Researcher: The target is a ribbon-helix-helix domain-containing protein: MCEVFVRQDPRRYEPVTRKLRLNGQSTSIRLEQAFWDILDEIAISEGQTTPGFLSTLQSEVLELEGEPVNFTSLLRCACLVQLELRGRGGQDFRDAARQVAQAA

The starting minibinder is: SSSSSSEFLKLLRLVNLIQKDSGGDIDIAELARILVKMVEDGDETPIELLEKYESMSPEEKKKFLEKMKAAAQ

This is the structural model for those sequences.
């Protein structure tokens, strides 16, 4: 029987705080390492630094919604969208999302 | 550039808006899959989809959300 969950690096579930300057403001963001890995991947694919991408996400999404959004929840959504865009099967995408959500 | 980043961000914003408007009633992973497929298969870009959704009346949004919920099951 496949033991996919057992083979994951436990450090992927550890919260990591990054202190970033976003849109001119010092901001501390706490996310599990697995989310940071995906966000770094998105930033690279977008031709930006991670703080640059996060600044763009904050101003583009918050401005368009017109309401405050839990930024951490938005970052988790971004990771889910990225995993789907990478063409992984829908089951792998859903399994990864559930594992990360449960660890949070 | 804003145009390439804009497409990903627009798709993400659409997912987030639908989640908010549906009260989380739609599985976010299935929603992401459906919206990505619509962009890949359809004539509309993420920007066009987002603008279309944002221009919908409350009644139109309700019907759209029901369709997305059904497709996500």
């Amino acid at each position: 029987m496949c033991e996919v969950f057992v083979r994951q690096d436990p450090r992927r579930y550890e919260p990591v705080t990054r202190k970033l300057r976003l849109n001119g403001q010092s901001t501390s963001i706490r996310l599990e390492q697995a989310f940071w890995d995906i966000l770094d991947e998105i930033a690279i694919s977008e031709g930006q630094t991670t703080p640059g991408f996060l600044s763009t996400l904050q101003s583009e999404v918050l401005e368009l919604e017109g309401e405050p959004v839990n930024f951490t929840s938005l970052l988790r959504c971004a990771c889910l969208v990225q995993l789907e865009l990478r063409g992984r099967g829908g089951q792998d995408f859903r399994d990864a999302a559930r594992q990360v959500a449960q660890a949070a | 550039s804003s145009s390439s980043s804009s497409e990903f961000l627009k798709l993400l914003r659409l997912v987030n808006l639908i989640q908010k408007d549906s009260g989380g009633d739609i599985d976010i992973a299935e929603l992401a899959r459906i919206l990505v497929k619509m962009v890949e298969d359809g004539d509309e870009t993420p920007i066009e989809l987002l603008e279309k959704y944002e221009s919908m009346s409350p009644e139109e949004k309700k019907k759209f959300l029901e369709k997305m919920k059904a497709a996500a099951q």

Modeller: Every structure and binding outcome here is a model's prediction, not a measurement.

Researcher: Does the binder mutant Leu9Met + Leu11Lys + Arg13Met + Val36Ala gain or lose affinity?

Modeller: It loses predicted affinity, so the starting design remains the parent, the best so far. There, binder Leu9 rests against target Leu57 and Glu60, and binder Arg13 hydrogen-bonds to the backbone of target Leu64. Binder Leu11 and Val36 lie by target Leu85, which lysine and alanine may cover less well, but the mutant has no reliable pose to check.

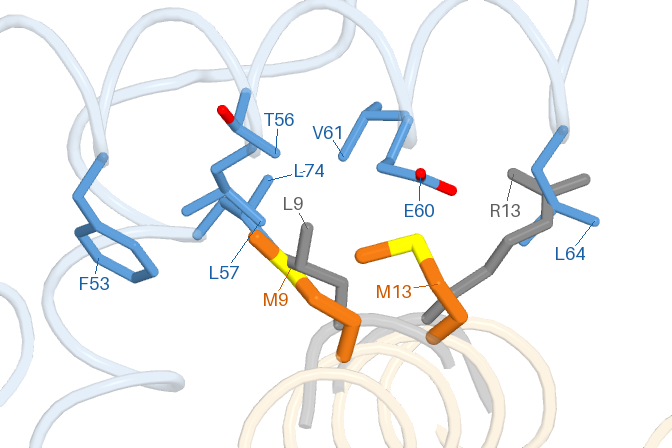
Leu9Met and Arg13Met near target Leu57, Glu60 and Leu64, with old side chains gray, new ones orange and target residues blue. The close-ups each come from a single predicted structure, whose polar contacts are dashed; the discussion ignores those that don't recur across predictions.

Researcher: Would Leu9Ile + Glu40Trp be a gain or a loss for binding?

Modeller: A predicted gain, making this the parent. On binder helix 1, Ile9 only grazes the target. On helix 2, Glu40 has no steady partner, whereas Trp40 lies against target Arg88 and Gly89. The broad ring may supply the gain, though neither substitution appears alone.

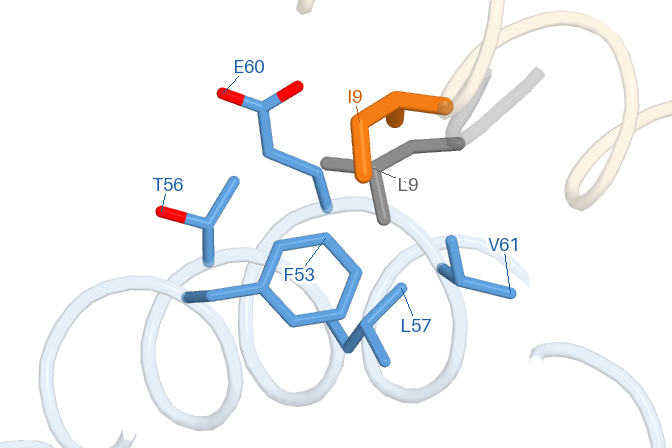
Leu9Ile near target Thr56, Leu57, Glu60 and Val61.

Researcher: Give me a call on Phe8Tyr + Leu12Arg + Val36Glu + Lys37Tyr: keep, cut or indifferent?

Modeller: Cut; predicted binding worsens greatly, and no convincing pose emerges. The parent's Phe8 and Leu12 share a largely nonpolar patch around target Ala78 and Val81, where a hydroxyl and a charge are probably costly to bury. Binder Glu36 could also repel target Glu84.

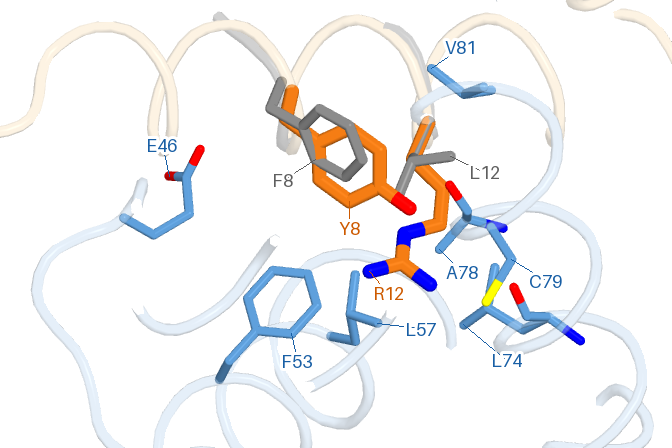
Phe8Tyr and Leu12Arg laid onto the parent's pose, near target Phe53, Ala78 and Val81.

Researcher: With Ser5Tyr + Asn16His, does the binder hold on any differently?

Modeller: Not really; the modelled hold is about the same, and the parent stays. Binder Ser5 only brushes target Glu46, while the tyrosine reaches target Phe53 and hydrogen-bonds to Gln48. Binder position 16 trades target Glu65 for Val61 and Leu62. These new contacts bring no evident benefit.

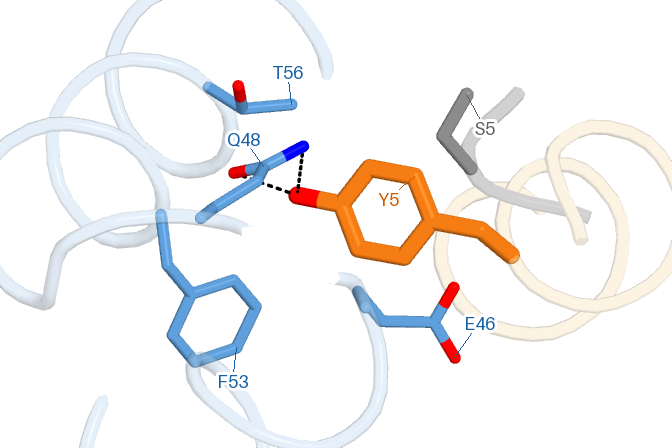
Ser5Tyr near target Glu46, Gln48 and Phe53.

Researcher: What is the expected outcome of Phe8Tyr + Leu12Ala + Val36Trp + Trp40Glu?

Modeller: Likely severely impaired relative to the parent, with no dependable pose. Binder positions 8 and 12 both change beside target Ala78 and Val81, a bulky ring replaces the valine beside target Leu85, and the tryptophan against target Arg88 disappears. No single substitution can be blamed.

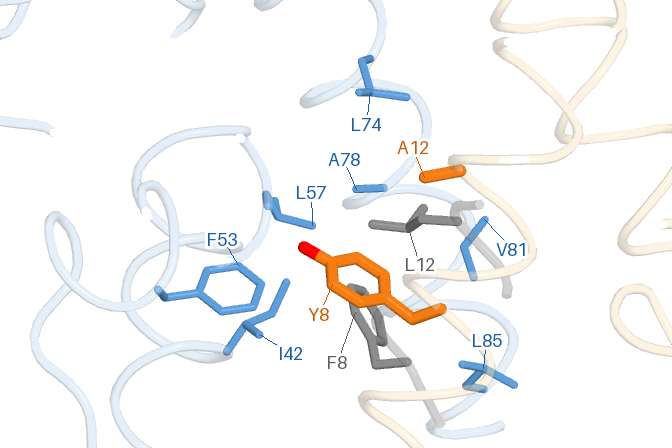
Phe8Tyr and Leu12Ala near target Ile42, Ala78 and Val81.

Researcher: Does Leu12Ala + Leu31Ala lose or gain affinity?

Modeller: Neither, by prediction, so the parent stays. Binder Leu12 touches target Cys77, Ala78 and Val81; alanine keeps only Ala78. The pose shifts and binder Asn16 gains a hydrogen bond to target Ser73, perhaps compensating. Binder position 31 has no lasting target contact either way.

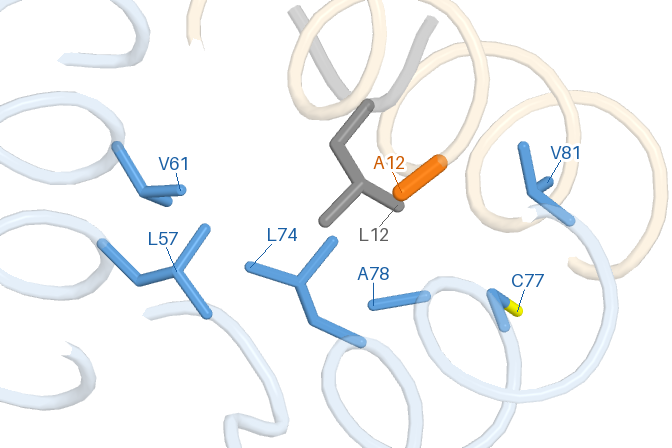
Leu12Ala near target Cys77, Ala78 and Val81.

Researcher: Is Ser6Asp + Val15Ile + Leu17Val + Val36Arg a gain or a loss?

Modeller: A predicted loss. Binder Ile15 reaches more of the target than valine does, but the pose moves, and both binder Arg36 and Phe8 lose target Leu85. Uncovering that nonpolar surface may outweigh the additions. Binder positions 6 and 17 also lose their faint contacts.

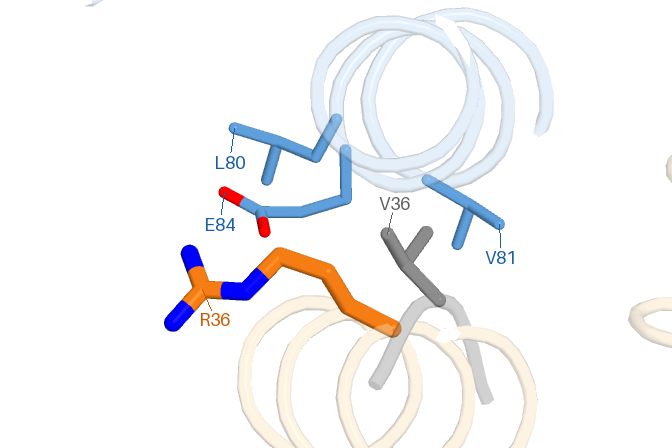
Val36Arg near target Leu80, Val81 and Glu84, with the parent laid onto the new pose.

Researcher: Keep, cut or indifferent on Leu12Pro + Arg33Val?

Modeller: Cut; computed binding is far worse, without a trustworthy pose. Proline lacks a backbone amide hydrogen and probably distorts binder helix 1 where it faces target Ala78. Valine also cannot replace binder Arg33's salt bridge to target Glu84.

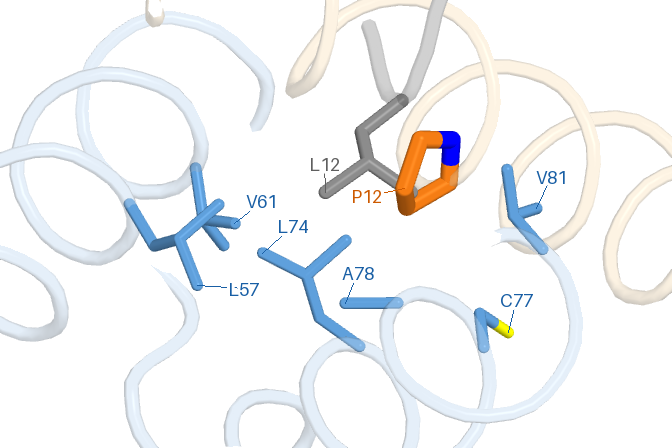
Leu12Pro near target Cys77, Ala78 and Val81.

Researcher: Does Phe8His + Arg33Lys change the binder's hold?

Modeller: Yes, it is predicted to loosen. At binder position 8, the smaller, more polar histidine keeps target Ile42 and Val81 but loses Phe53 and Ala78. Binder Lys33 still touches target Glu84, but without the salt bridge. Either change could contribute.

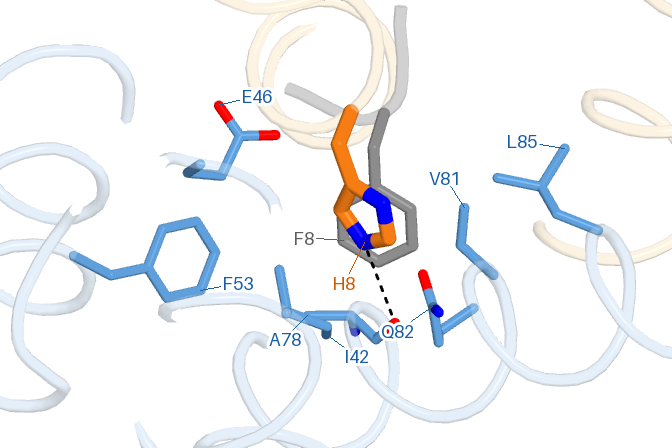
Phe8His near target Ile42, Phe53, Ala78 and Val81.

Researcher: What should I expect from Ser5Leu + Lys20Asn?

Modeller: Likely impaired binding relative to the parent. Binder Leu5 gains contact with target Phe53, but binder position 20 exchanges a salt bridge with target Glu65 for a hydrogen bond to Glu67. Losing positive charge beside this acidic stretch plausibly costs more than leucine adds.

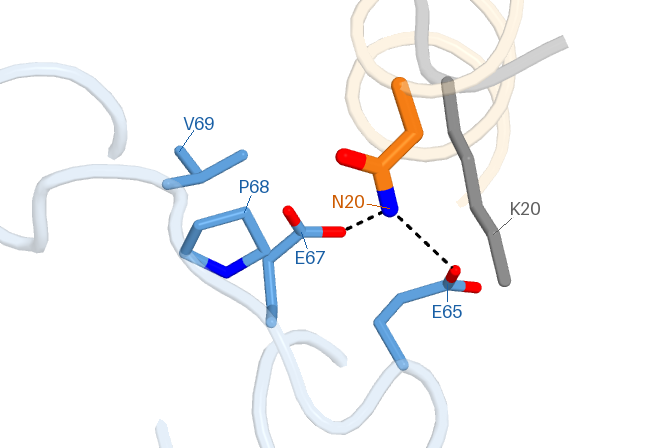
Lys20Asn near target Glu65 and Glu67.

Researcher: Does affinity rise or fall with Leu11Ile + Arg13Glu + Leu17Met + Lys37Gln?

Modeller: Predicted affinity falls. Binder Arg13 leans on target Leu64, whereas glutamate puts a negative charge near target Glu60, suggesting repulsion. Binder position 37 also loses target Arg88. Firmer contact between binder Ile11 and target Val81 apparently cannot compensate.

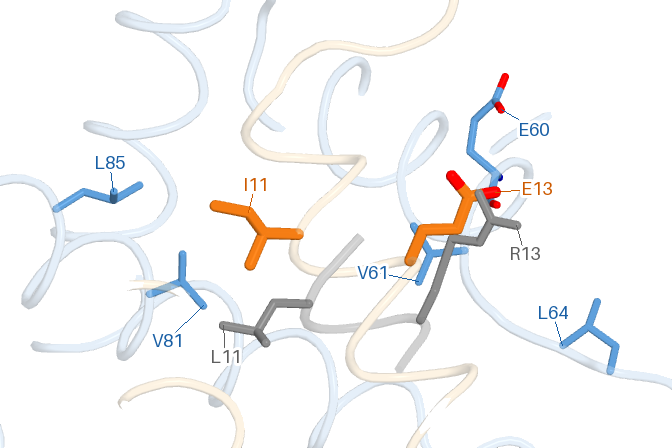
Arg13Glu and Leu11Ile near target Glu60, Leu64 and Val81.

Researcher: Would Leu12Ala + Glu54Lys be a gain or a loss?

Modeller: A large predicted gain, and this becomes the parent. On binder helix 3, Glu54 has no steady partner, but Lys54 forms a salt bridge with target Glu65. Binder Ala12 again keeps only target Ala78, and the pose shifts, bringing binder Ile9 against target Val61 and Leu74. Since Leu12Ala + Leu31Ala is neutral, the charge reversal looks important, though it may depend on the alanine.

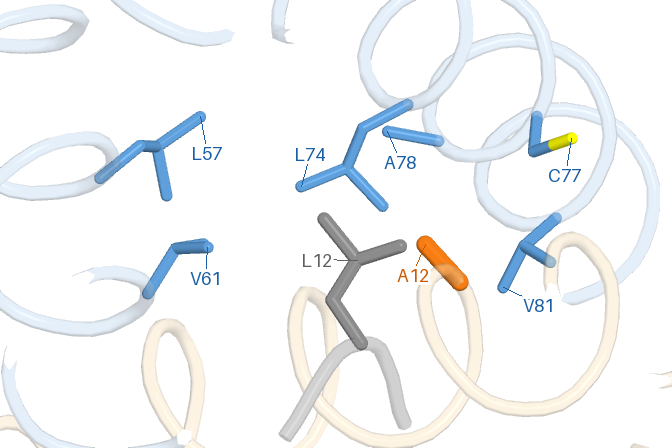
Leu12Ala near target Val61, Leu74 and Ala78.

Researcher: Your call on Lys10Met + Leu11Phe: keep, cut or indifferent?

Modeller: Cut; modelled binding worsens sharply. Binder Phe11 keeps target Val81 and adds Leu85, but the pose moves. Binder positions 10 and 50 lose target Leu64, and binder Asn16 loses target Leu74. The larger ring may lever the binder out of place.

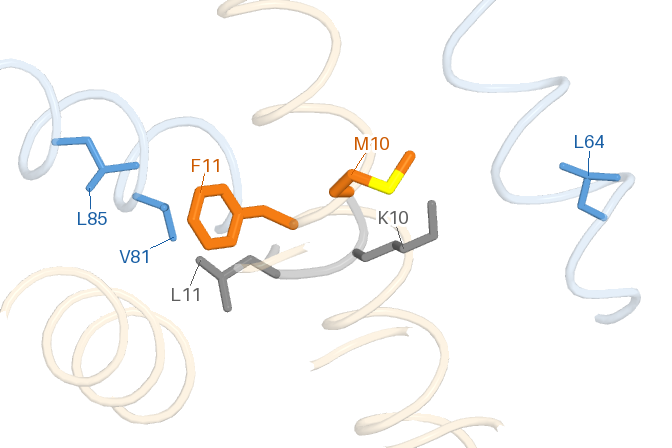
Leu11Phe and Lys10Met near target Leu64, Val81 and Leu85.

Researcher: If we swap in Ser3Leu + Gln19Leu + Ile28Pro + Trp40Lys, does the hold change?

Modeller: Yes, it is predicted to hold better, and becomes the parent. In the binder's opening loop, Leu3 reaches target Leu85, which serine does not. Binder Trp40 by now only skims that leucine, while lysine lies against it and hydrogen-bonds to its backbone. Binder Pro28 keeps target Ala97 and trades Leu80 for Val100 and Ala101; binder position 19 stays peripheral. Better coverage of these nonpolar sites may explain the combined gain.

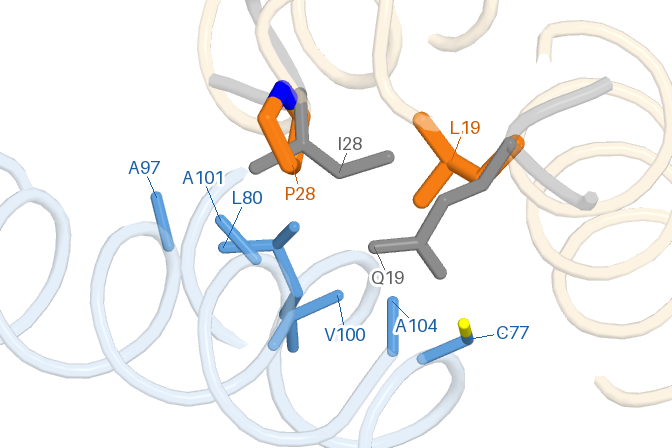
Ile28Pro and Gln19Leu near target Cys77, Ala97, Val100 and Ala101.

Researcher: What is the expected outcome of Ser6Lys + Ile9Phe + Ala12Phe + Asn16Ser?

Modeller: Likely much weaker than the parent. The hydrogen bonds from binder Ser6 to target Glu60 and binder Asn16 to target Ser73 disappear. Both new rings touch target Leu57, but the pose shifts and binder Arg13 loses its salt bridge to target Glu65. The rings may be too bulky for the parent's fit.

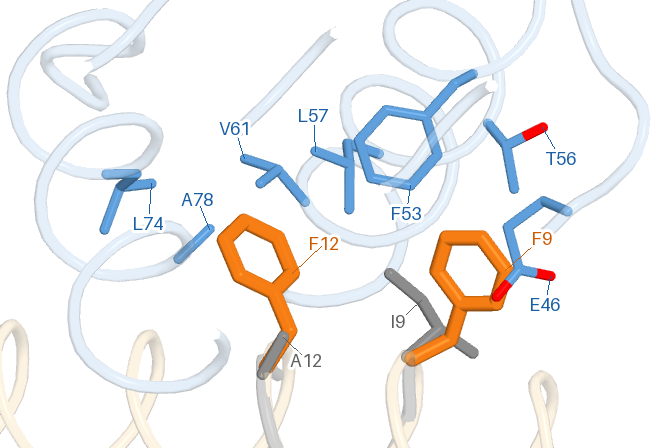
Ile9Phe and Ala12Phe near target Phe53, Leu57 and Leu74, with the parent laid onto the new pose.

Researcher: Does Leu3Ala + Ser5Glu + Ile9Val + Lys10Met lose or gain affinity?

Modeller: It loses computed affinity. The shorter side chains reach less: binder Ala3 loses target Leu85, and binder Val9 loses target Val61 and Leu74. Binder Glu5 sits near target Glu46 and Glu60, probably adding repulsion. Binder Met10 keeps target Leu64 this time.

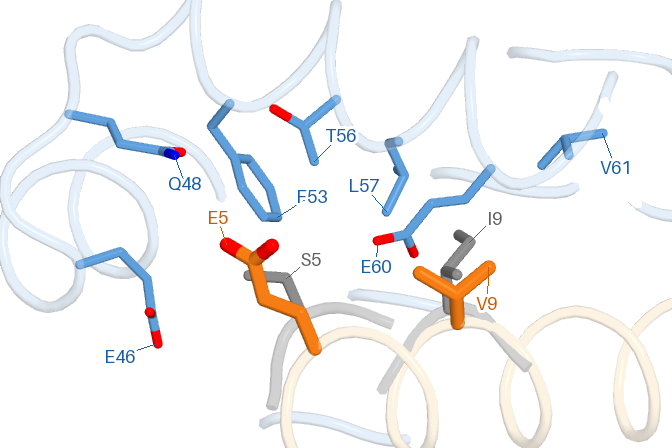
Ile9Val and Ser5Glu near target Glu46, Leu57, Glu60 and Val61.

Researcher: Is Leu3Asp + Phe8Ile + Lys40His + Leu50Val a gain or a loss?

Modeller: A large predicted loss. Binder Ile8 misses target Val81 and Gln82, which phenylalanine reaches. Binder Asp3 leaves target Leu85, binder His40 lacks the hydrogen bond to its backbone, and binder Val50 falls short of target Leu64. With the interface thinning so widely, the cost is probably shared.

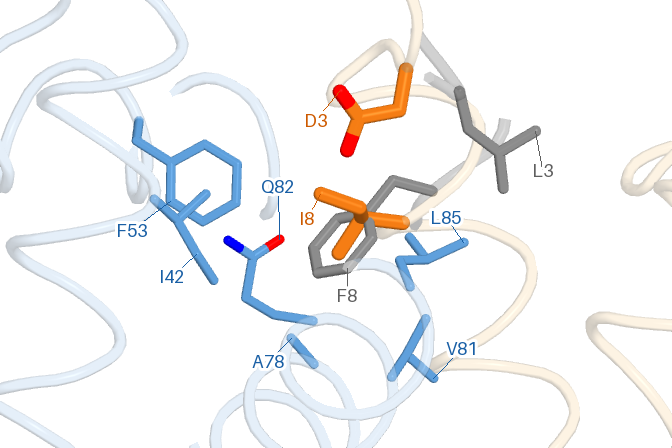
Phe8Ile and Leu3Asp near target Ile42, Val81, Gln82 and Leu85.

Researcher: Which design ranks best overall?

Modeller: The one carrying Ser3Leu + Leu9Ile + Leu12Ala + Gln19Leu + Ile28Pro + Glu40Lys + Glu54Lys relative to the start. Its predicted binding is far better, and its interface is modelled with confidence.

Its sequence is: SSLSSSEFIKLARLVNLILKDSGGDIDPAELARILVKMVKDGDETPIELLEKYKSMSPEEKKKFLEKMKAAAQ

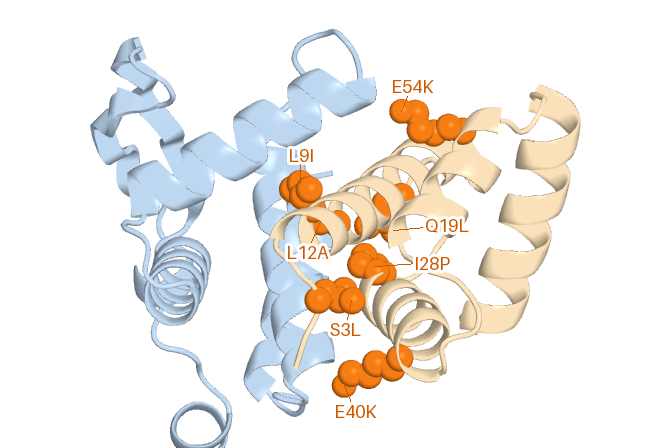
The final complex, with the target pale blue, the binder pale orange and side chains that differ from the start as orange spheres.

Researcher: What does this target want from a binder?

Modeller: The predictions favor a nonpolar face on binder helix 1, with each side chain sized to its site. That means phenylalanine at 8 against target Ile42, Ala78, Val81 and Leu85; isoleucine at 9 against target Leu57, Val61 and Leu74; and, in the best pose, a small alanine at 12 opposite target Ala78. Alongside, binder Ser6 and Asn16 hydrogen-bond to target Glu60 and Ser73, respectively.

They also favor positive charge facing target Glu65, supplied by binder Arg13 and Lys54, and side chains long enough to cover the target's leucines: binder Leu3, Val36 and Lys40 around Leu85, and binder Lys10 and Leu50 at Leu64. Binder Pro28 adds compact nonpolar contact with the target helix bearing Ala97 and Val100.

The warnings come from combined substitutions, so each is an inference. The predictions disfavor acidic residues at binder positions 5 and 13 near the target's glutamates, replacing Phe8, arginine or proline at 12, and aromatic bulk at 9, 11 or 12. A larger side chain appears worthwhile only when the surrounding contacts survive it.